Client: The target is a BolA family transcriptional regulator from Bdellovibrionales: MTIRESLQDKLTRHFAPVHLEIENESHMHATGPRAETHFRLVLVSPAFEGVGRVDRQRRVMALFDEERARGLHALTLRVLTPAEWEAVKDDFEMVSPACRGGSKHDKRK

The starting nanobody, numbered sequentially like the target, is: QLQLVESGGGLVQAGGSMRLSCAASRNIANSLTGWHRQAPGKQRELVAKISSTGTKYADSVKGRFTISRDNTKNTVYLQMNSLKVEDTAVYYCAARDWIYDQTYWGQGTQVTVSS

Structure prediction before any mutation:
């Protein structure tokens, strides 16, 4: 079972997501051609209703000790409730709670 | 960080066709992606969008324009048929990045429809 397949399996079983994206980004980090070291993850589940942003991340990351031992180095996460997802999924200009219209350092990275 | 590069614009006669391309620097298969346009002196407007749930078009282009995407090339396309002088604008590719809750825009490509 690949790391990608293991992430898919665990996230599906533990959170029953209404939307899940898993992308291997290892090629963007000068790793080998078969590397499974860096993933980007969008996870939408009712399991996170009432859960703060830091705790959402902790719950997801707690699943992957085995995958980290197998070479998983980094996950870049966005974890949403279904209501948060419905508010943004089809709109280019939806105001985020944190940053709509403000200065953004992600362009400078 | 997501980069978007448009190509395929130029000059075309009314009634003609043109295909715009937008190459993304990473996988956009599940992203909200689309085309907006801005004519001189007018507000930028949505032309077409595509997401995991489907496509949507501005009323002014329905039946004439088709958005599509090739996920193996990280590219979104806008096929524009039966072009009118009113379609003259700078066309911008946009994609929403769910990780950072941010919309990224290309630099734009000029489409000029002559009578």
């Amino acid at each position: 079972m690949t790391i990608r397949e293991s992430l898919q399996d665990k996230l599906t079983r533990h959170f029953a997501p209404v939307h899940l994206e898993i992308e291997n980004e290892s090629h963007m980090h000068a790793t080998g051609p078969r590397a499974e070291t860096h993933f980007r993850l969008v996870l939408v589940s009712p399991a996170f209703e009432g859960v703060g942003r830091v705790d959402r991340q902790r719950r997801v990351m707690a699943l992957f000790d085995e995958e980290r031992a197998r070479g998983l180095h980094a996950l870049t996460l966005r974890v949403l409730t279904p209501a948060e997802w419905e508010a943004v999924k089809d709109d280019f200009e939806m105001v985020s709670p944190a940053c709509r219209g403000g200065s953004k350092h992600d362009k400078r990275k | 960080q997501l980069q978007l590069v448009e190509s395929g614009g130029g000059l075309v006669q009314a009634g003609g066709s043109m295909r715009l391309s937008c190459a993304a620097s990473r996988n956009i298969a599940n992203s909200l992606t689309g085309w907006h346009r801005q004519a001189p002196g007018k507000q930028r407007e949505l032309v077409a969008k595509i997401s995991s749930t489907g496509t949507k078009y501005a009323d002014s282009v329905k039946g004439r324009f088709t958005i599509s995407r090739d996920n193996t090339k990280n590219t979104v396309y806008l096929q524009m048929n039966s072009l009118k002088v009113e379609d003259t604008a700078v066309y911008y590719c946009a994609a929403r990045d769910w990780i950072y809750d941010q919309t990224y825009w290309g630099q734009g490509t000029q489409v000029t429809v002559s009578s």

Consultant: Every structure and binding verdict here comes from computed models rather than measurements.

Client: Might the G34->F, T53->N mutant be expected to bind better or more poorly?

Consultant: Poorer binding is expected. The binder's G34 in CDR1 only grazes target F92, and its T53 in CDR2 grazes target K89 and D90. The mutant has no reliable placement, and such faint contacts don't explain why.

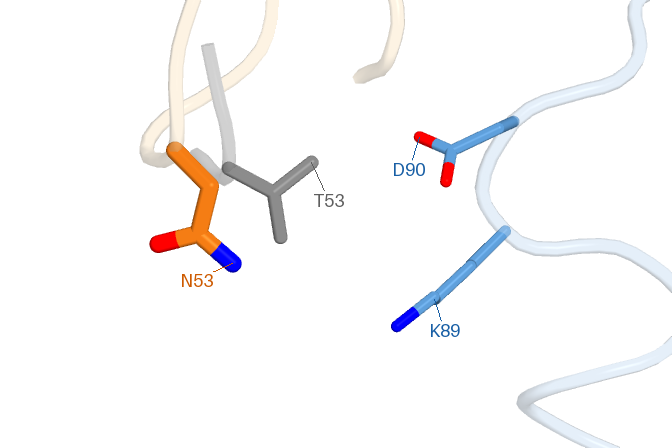
T53->N laid onto the earlier pose near target K89 and D90, with the old side chain gray, the new one orange and target residues blue. These views use one predicted model apiece and draw its polar contacts as dashes; the text follows the consensus of the predictions, so the two can differ.

Client: After N30->F and G34->A, does the binder bind more or less avidly?

Consultant: Less avidly, the models suggest. N30 in CDR1 originally rests against target E21, but this mutant cannot be positioned with confidence. Both mutants so far replace binder G34, so that spot may have little room for a side chain.

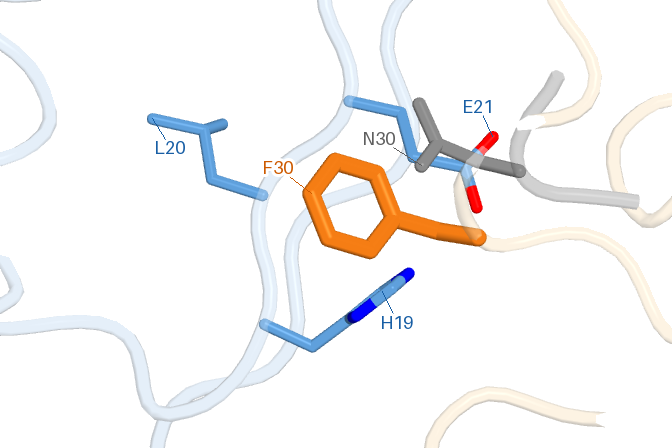
N30->F beside target H19, L20 and E21.

Client: N30->F, G54->N and I99->V: keep or toss, binding-wise?

Consultant: Either; predicted binding is about the same, so the starting design remains the current lead. Binder F30 touches target H19 as well as E21, and N54 in CDR2 gains a hydrogen bond to target D90. In CDR3, the smaller V99 keeps target R40 and T76 but gives up V42, L77 and R78, while framework L46 leaves target F92. Gains and losses may cancel.

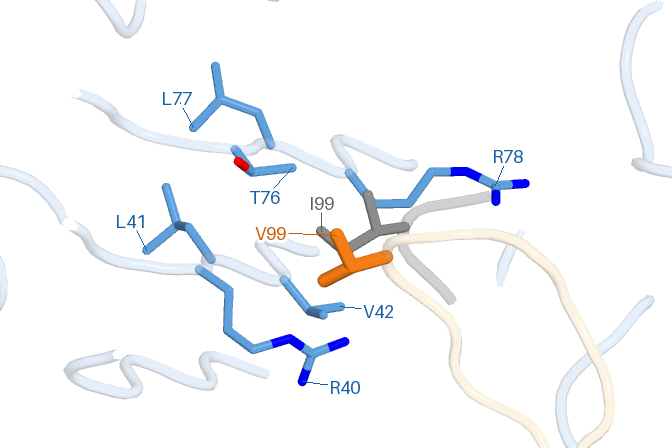
I99->V among target R40, V42, T76, L77 and R78.

Client: How would you describe the impact of G34->H and T103->A on binding?

Consultant: Negative, by prediction. T103 in CDR3 lies against target F92 and hydrogen-bonds to its backbone, and alanine lacks threonine's hydroxyl. No dependable complex emerges, and replacing binder G34 could equally be responsible.

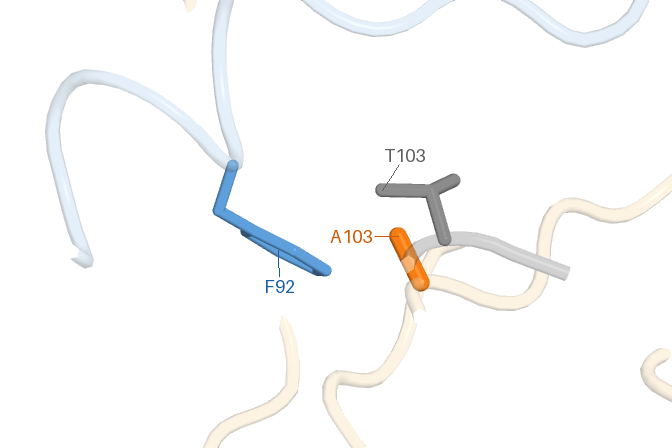
T103->A beside target F92.

Client: Predict the consequence of N27->Y and D101->L for target engagement.

Consultant: Weaker engagement is predicted. N27 in CDR1 makes a backbone hydrogen bond with target E23, while D101 in CDR3 forms a salt bridge with target R78 and a hydrogen bond with target S96. Leucine can supply neither of aspartate's bonds, which may contribute, but the mutant's placement is uncertain.

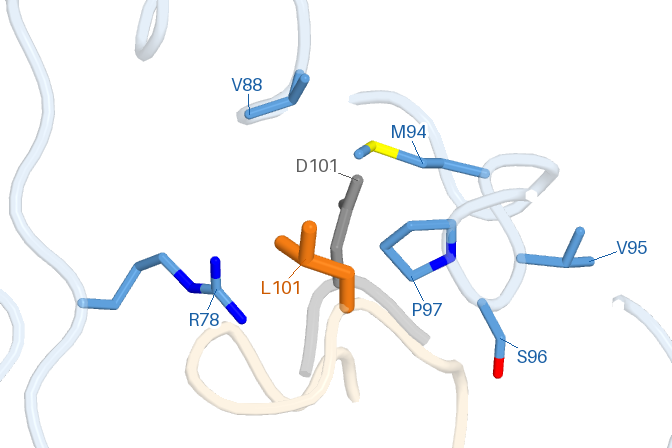
D101->L near target R78, M94 and S96.

Client: Explain briefly how N27->T, W98->L and I99->Q change binding.

Consultant: They erode predicted binding. Besides altering the binder's contact with target E23, they remove W98 in CDR3, which nestles against target V42, W85, V88 and K89, and put a polar group at neighboring position 99. Lost hydrophobic packing is plausible, though there is no trustworthy pose to inspect.

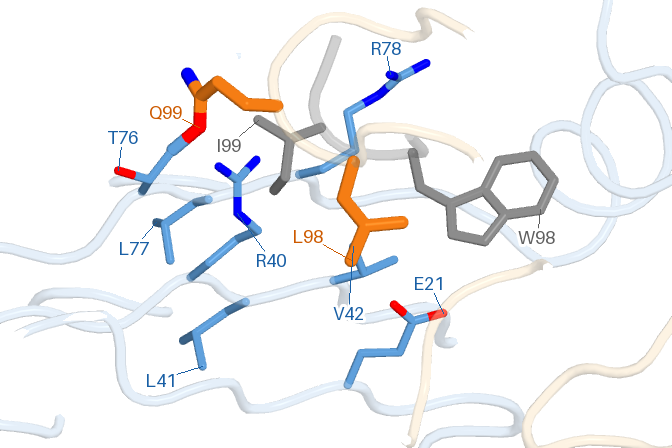
W98->L and I99->Q near target R40, V42, T76 and R78.

Client: Might the I99->V, Y100->D mutant be expected to bind any differently?

Consultant: Yes, poorer binding is expected, with no clear binding mode. Y100 in CDR3 only brushes target T76. Since binder V99 appears in an earlier neutral mutant, I suspect the added negative charge, although it isn't tested alone.

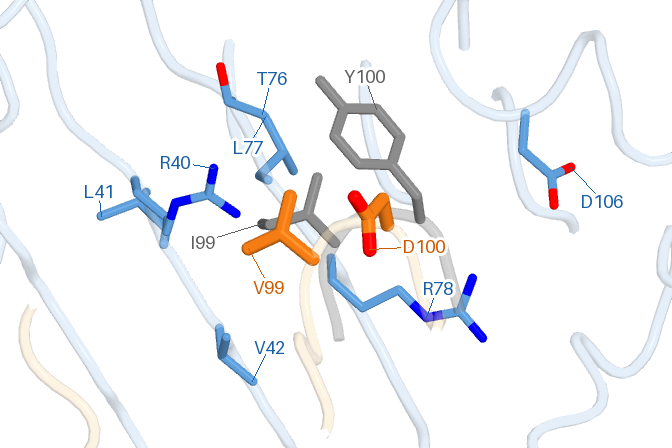
I99->V and Y100->D near target R40, T76, R78 and D106.

Client: After N30->F, I99->V and D101->E, is binding more or less avid?

Consultant: Apparently neither; modelled binding looks unchanged, and the current lead stays. Binder F30 trades target E21 for H19, and binder V99 again keeps only target R40 and T76. Binder E101 loses the hydrogen bond to target S96 but preserves the salt bridge to R78, suggesting that either acid can serve.

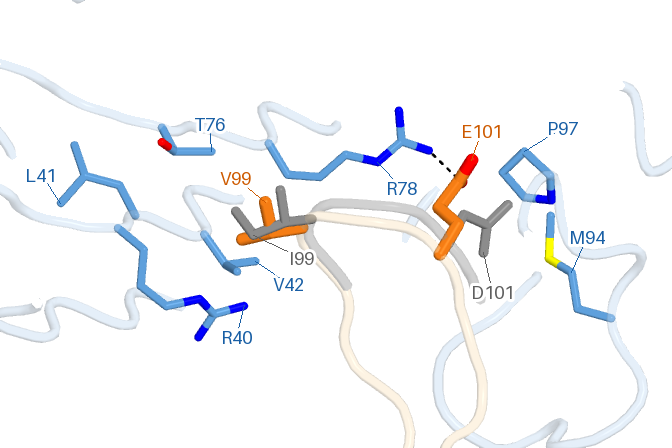
I99->V and D101->E near target R40, T76, R78 and M94.

Client: S51->R and W98->I: keep or toss?

Consultant: Keep; predicted binding improves, making this the current lead. In CDR2, S51 has a hydrogen bond to target D90, whereas the longer, positive R51 forms a salt bridge with it, leans on target W85 and K89, and bonds to the K89 backbone. Binder I98 keeps target W85 and V88, gives up V42 and K89, and adds a backbone hydrogen bond with R78. The binder shifts, and its I99 leaves target L77. Either edit, or both, could supply the gain.

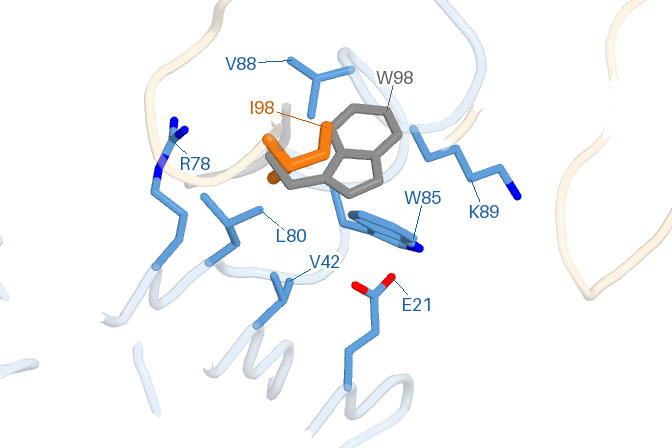
W98->I among target V42, R78, W85, V88 and K89.

Client: How would you describe the impact of T33->S and R51->S?

Consultant: Most likely negative, according to the models. Position 33 in CDR1 skims target F92 either way. Restoring binder S51 exchanges the salt bridge and the contacts with target W85 and K89 for a hydrogen bond to D90, which binder T53 now also reaches. That suggests the arginine's charge and length matter.

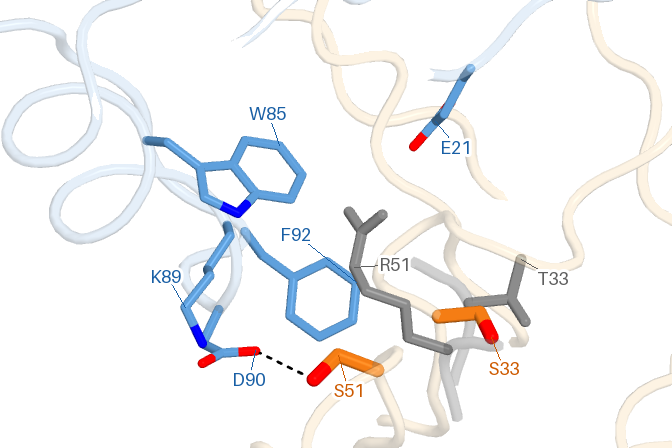
R51->S and T33->S near target W85, K89, D90 and F92.

Client: Predict what I99->V and Y100->R do to target engagement.

Consultant: Stronger engagement is predicted, and this becomes the current lead. Where binder Y100 rests on target T76, R100 forms a salt bridge with target E25, despite lying near the positive R40. Binder V99 swaps target V42 for L77. Elsewhere, binder R26 escapes its unfavorable closeness to target R40, and binder D101 loses its salt bridge to target R78. Earlier valine mutants bring no gain, so the new charge pair seems the likelier cause.

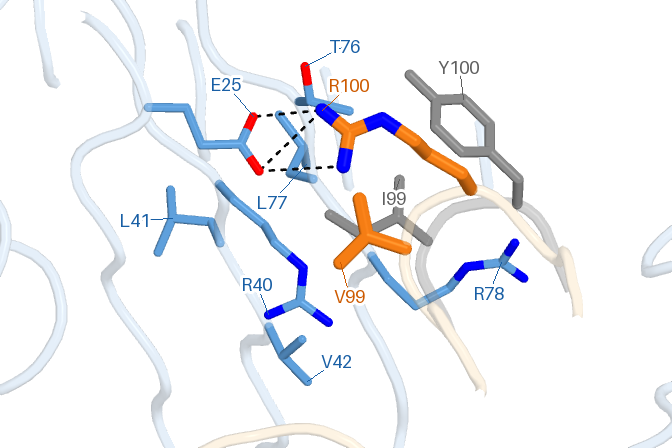
I99->V and Y100->R near target E25, R40, T76 and L77.

Client: Explain how L32->G, K49->E and R100->S change binding.

Consultant: They sharply erode predicted binding, leaving no credible pose. L32 in CDR1 covers target D90, D91 and F92, while K49 in CDR2 bonds to the backbone of target D90 and lies along F92. Glycine removes that cover, glutamate brings negative charge to an acidic loop, and serine cannot form the salt bridge with target E25. Any of these could hurt.

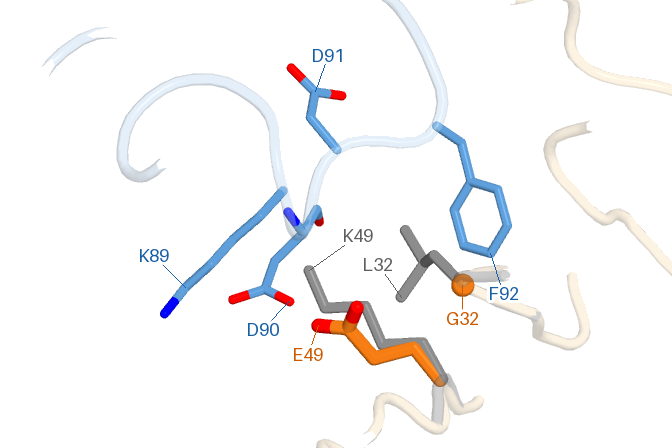
L32->G and K49->E laid onto the earlier pose near target K89, D90, D91 and F92.

Client: Might the I98->V, V99->I mutant be expected to bind better or more poorly?

Consultant: Far poorer binding is expected. Binder V98 keeps the backbone bond with target R78 and contact with W85 but loses V88, while binder I99 trades target L77 for V42. The binder's R100 also loses target E25, and its R26 returns near target R40. Moving just a methyl group between neighbors seems to disturb the surrounding charge pairing.

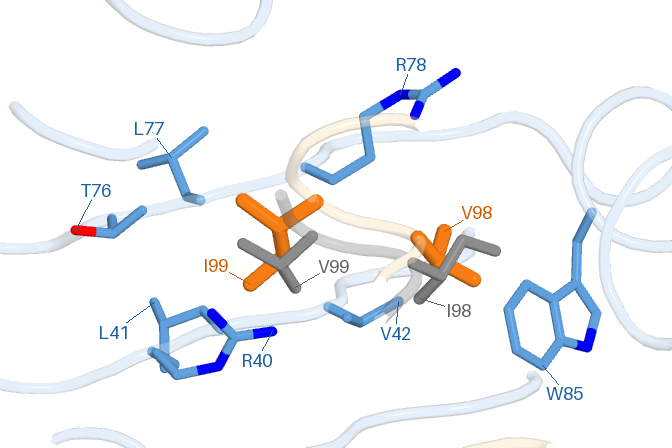
V99->I and I98->V near target R40, V42, R78 and W85.

Client: After D97->N and I98->L, does the binder bind more or less avidly?

Consultant: Much less avidly, the prediction says, with no settled placement. D97 in CDR3 forms a salt bridge with target R40, which neutral asparagine cannot. Leucine branches differently from isoleucine and may fit less well against target W85 and V88. The effects can't be separated.

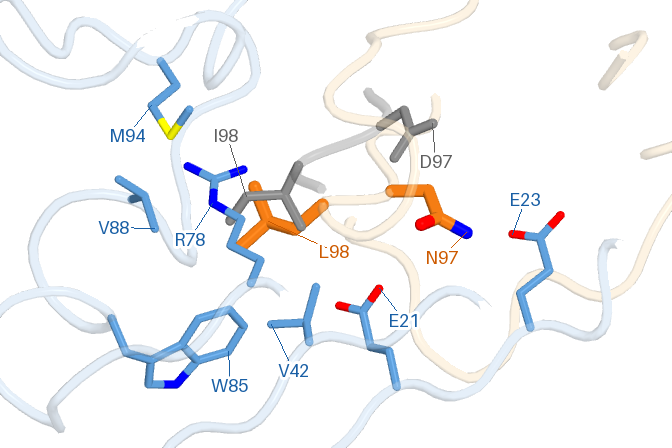
I98->L and D97->N near target V42, R78, W85 and V88.

Client: N30->H, V99->Y and R100->D: keep or toss?

Consultant: Toss; predicted binding worsens greatly, and the mutant's contacts are too uncertain to read. Tyrosine may be too bulky where binder V99 meets target R40, T76, L77 and R78, and aspartate at binder position 100 could repel target E25. What the histidine does near target E21 is unclear.

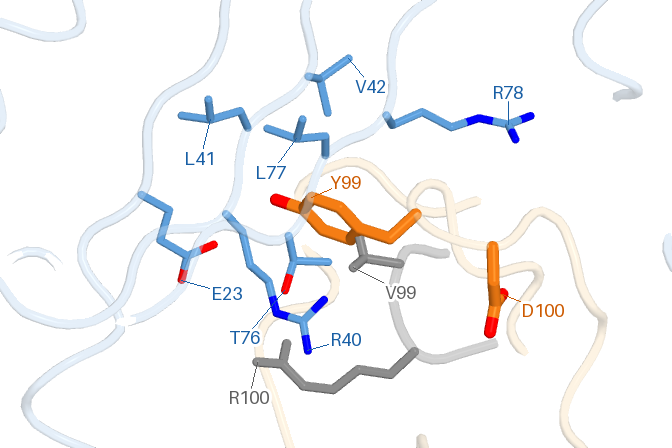
V99->Y and R100->D near target E23, R40, T76 and R78.

Client: How would you describe the impact of I98->H and T103->I?

Consultant: Strongly negative in the models. Binder H98 touches target W85 and K89 but loses V88 and the backbone bond with R78. Binder I103 sits against target F92 and M94, without threonine's hydrogen bond. As the pose moves, binder R100 loses target E25 and binder R51 loses its bond to target K89. New contacts, such as binder R96 bonding to the backbone of target D91, apparently don't compensate.

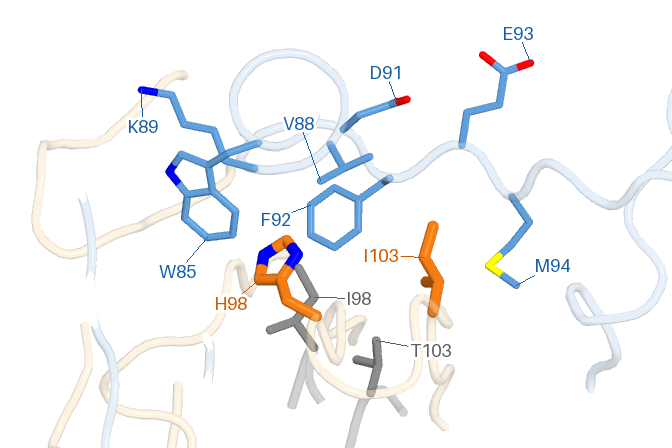
I98->H and T103->I near target W85, K89, F92 and M94.

Client: Predict the consequence of N30->F, S31->Y and D101->E for engagement.

Consultant: Stronger engagement is expected, so this becomes the current lead. Binder F30 spreads across target E23 as well as E21, and binder Y31 lightly touches target E23 and R40, where serine has no steady contact. The longer binder E101 rests on target R78, which aspartate only skims in the previous lead, though it nears the like-charged target E93. The pose adjusts, bringing binder R96 against that same E93. N30->F and D101->E also occur in an earlier neutral mutant, so the gain may depend on the tyrosine or on the changed surroundings.

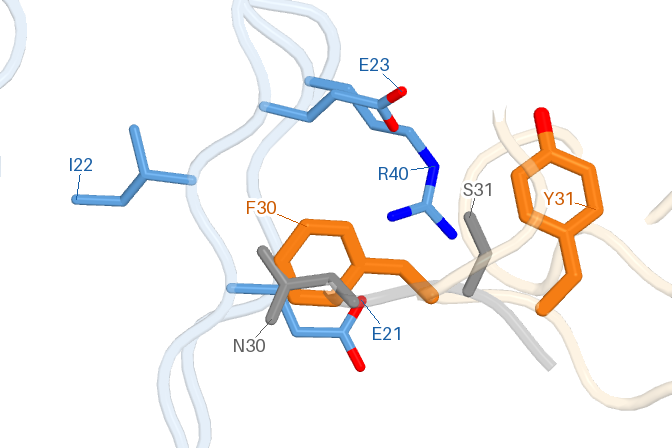
N30->F and S31->Y near target E21, I22, E23 and R40.

Client: Explain briefly how G34->R and I98->V change binding.

Consultant: They severely erode computed binding. Binder R34 presses on target F92, which glycine hardly reaches, but the pose shifts and binder L32 loses target D90, D91 and F92. Binder V98 keeps the backbone bond with target R78 while exchanging V42 and W85 for V88. Arginine may displace the leucine from that loop, though V98 also features in another much weaker prediction.

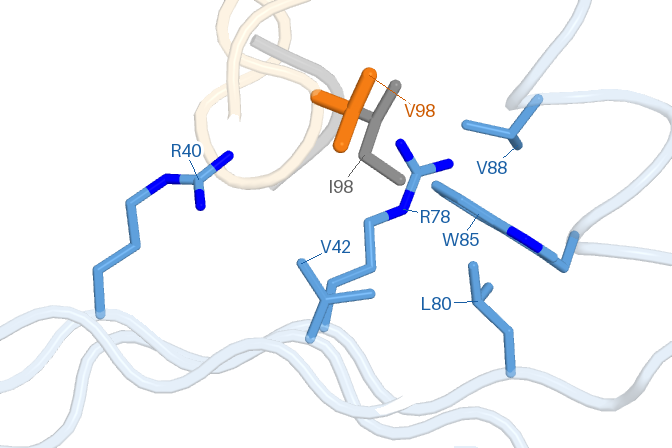
I98->V among target V42, R78, W85 and V88.

Client: Which design comes out best overall?

Consultant: The current lead, carrying N30->F, S31->Y, S51->R, W98->I, I99->V, Y100->R and D101->E. It is predicted to bind far better than the start, with a confidently modelled interface.

Its sequence is: QLQLVESGGGLVQAGGSMRLSCAASRNIAFYLTGWHRQAPGKQRELVAKIRSTGTKYADSVKGRFTISRDNTKNTVYLQMNSLKVEDTAVYYCAARDIVREQTYWGQGTQVTVSS

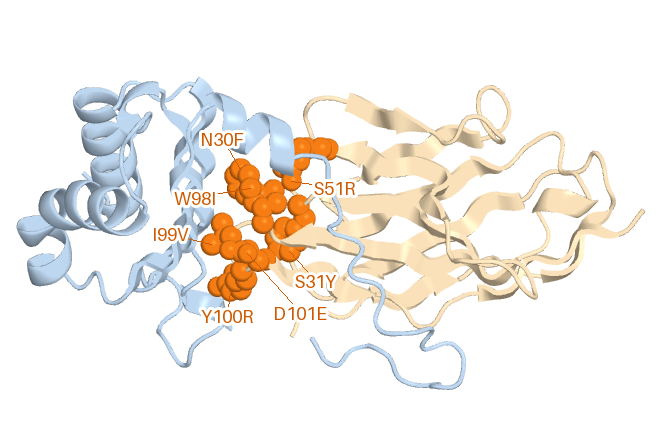
The whole final complex, with the target pale blue, the binder pale orange and side chains that differ from the start as orange spheres.

Client: What does this target want from a binder?

Consultant: The predictions favor enclosing target F92 with binder L32, H36, L46, K49, A94 and R96, while the binder's K49 and T103 hydrogen-bond to that loop's backbone. They also favor complementary charges: in the final model, binder R51, R96 and R100 pair with target E21, E93 and E25 respectively, and binder D97 pairs with target R40.

Compact, branched hydrophobic residues seem to suit CDR3, with I98 against target V42 and W85, and V99 against target R40, T76 and L77. An aromatic at binder position 30 fits over target E21 and E23, and an acid at binder position 101 fits beside target R78.

Because the edits come in groups, individual preferences remain inferences. Still, the predictions argue against enlarging the binder's G34, stripping its L32 or K49 contacts, neutralizing D97 or losing the T103 hydroxyl. They likewise discourage valine, leucine or histidine at binder position 98, bulky or polar residues at 99, and negative charge at 100.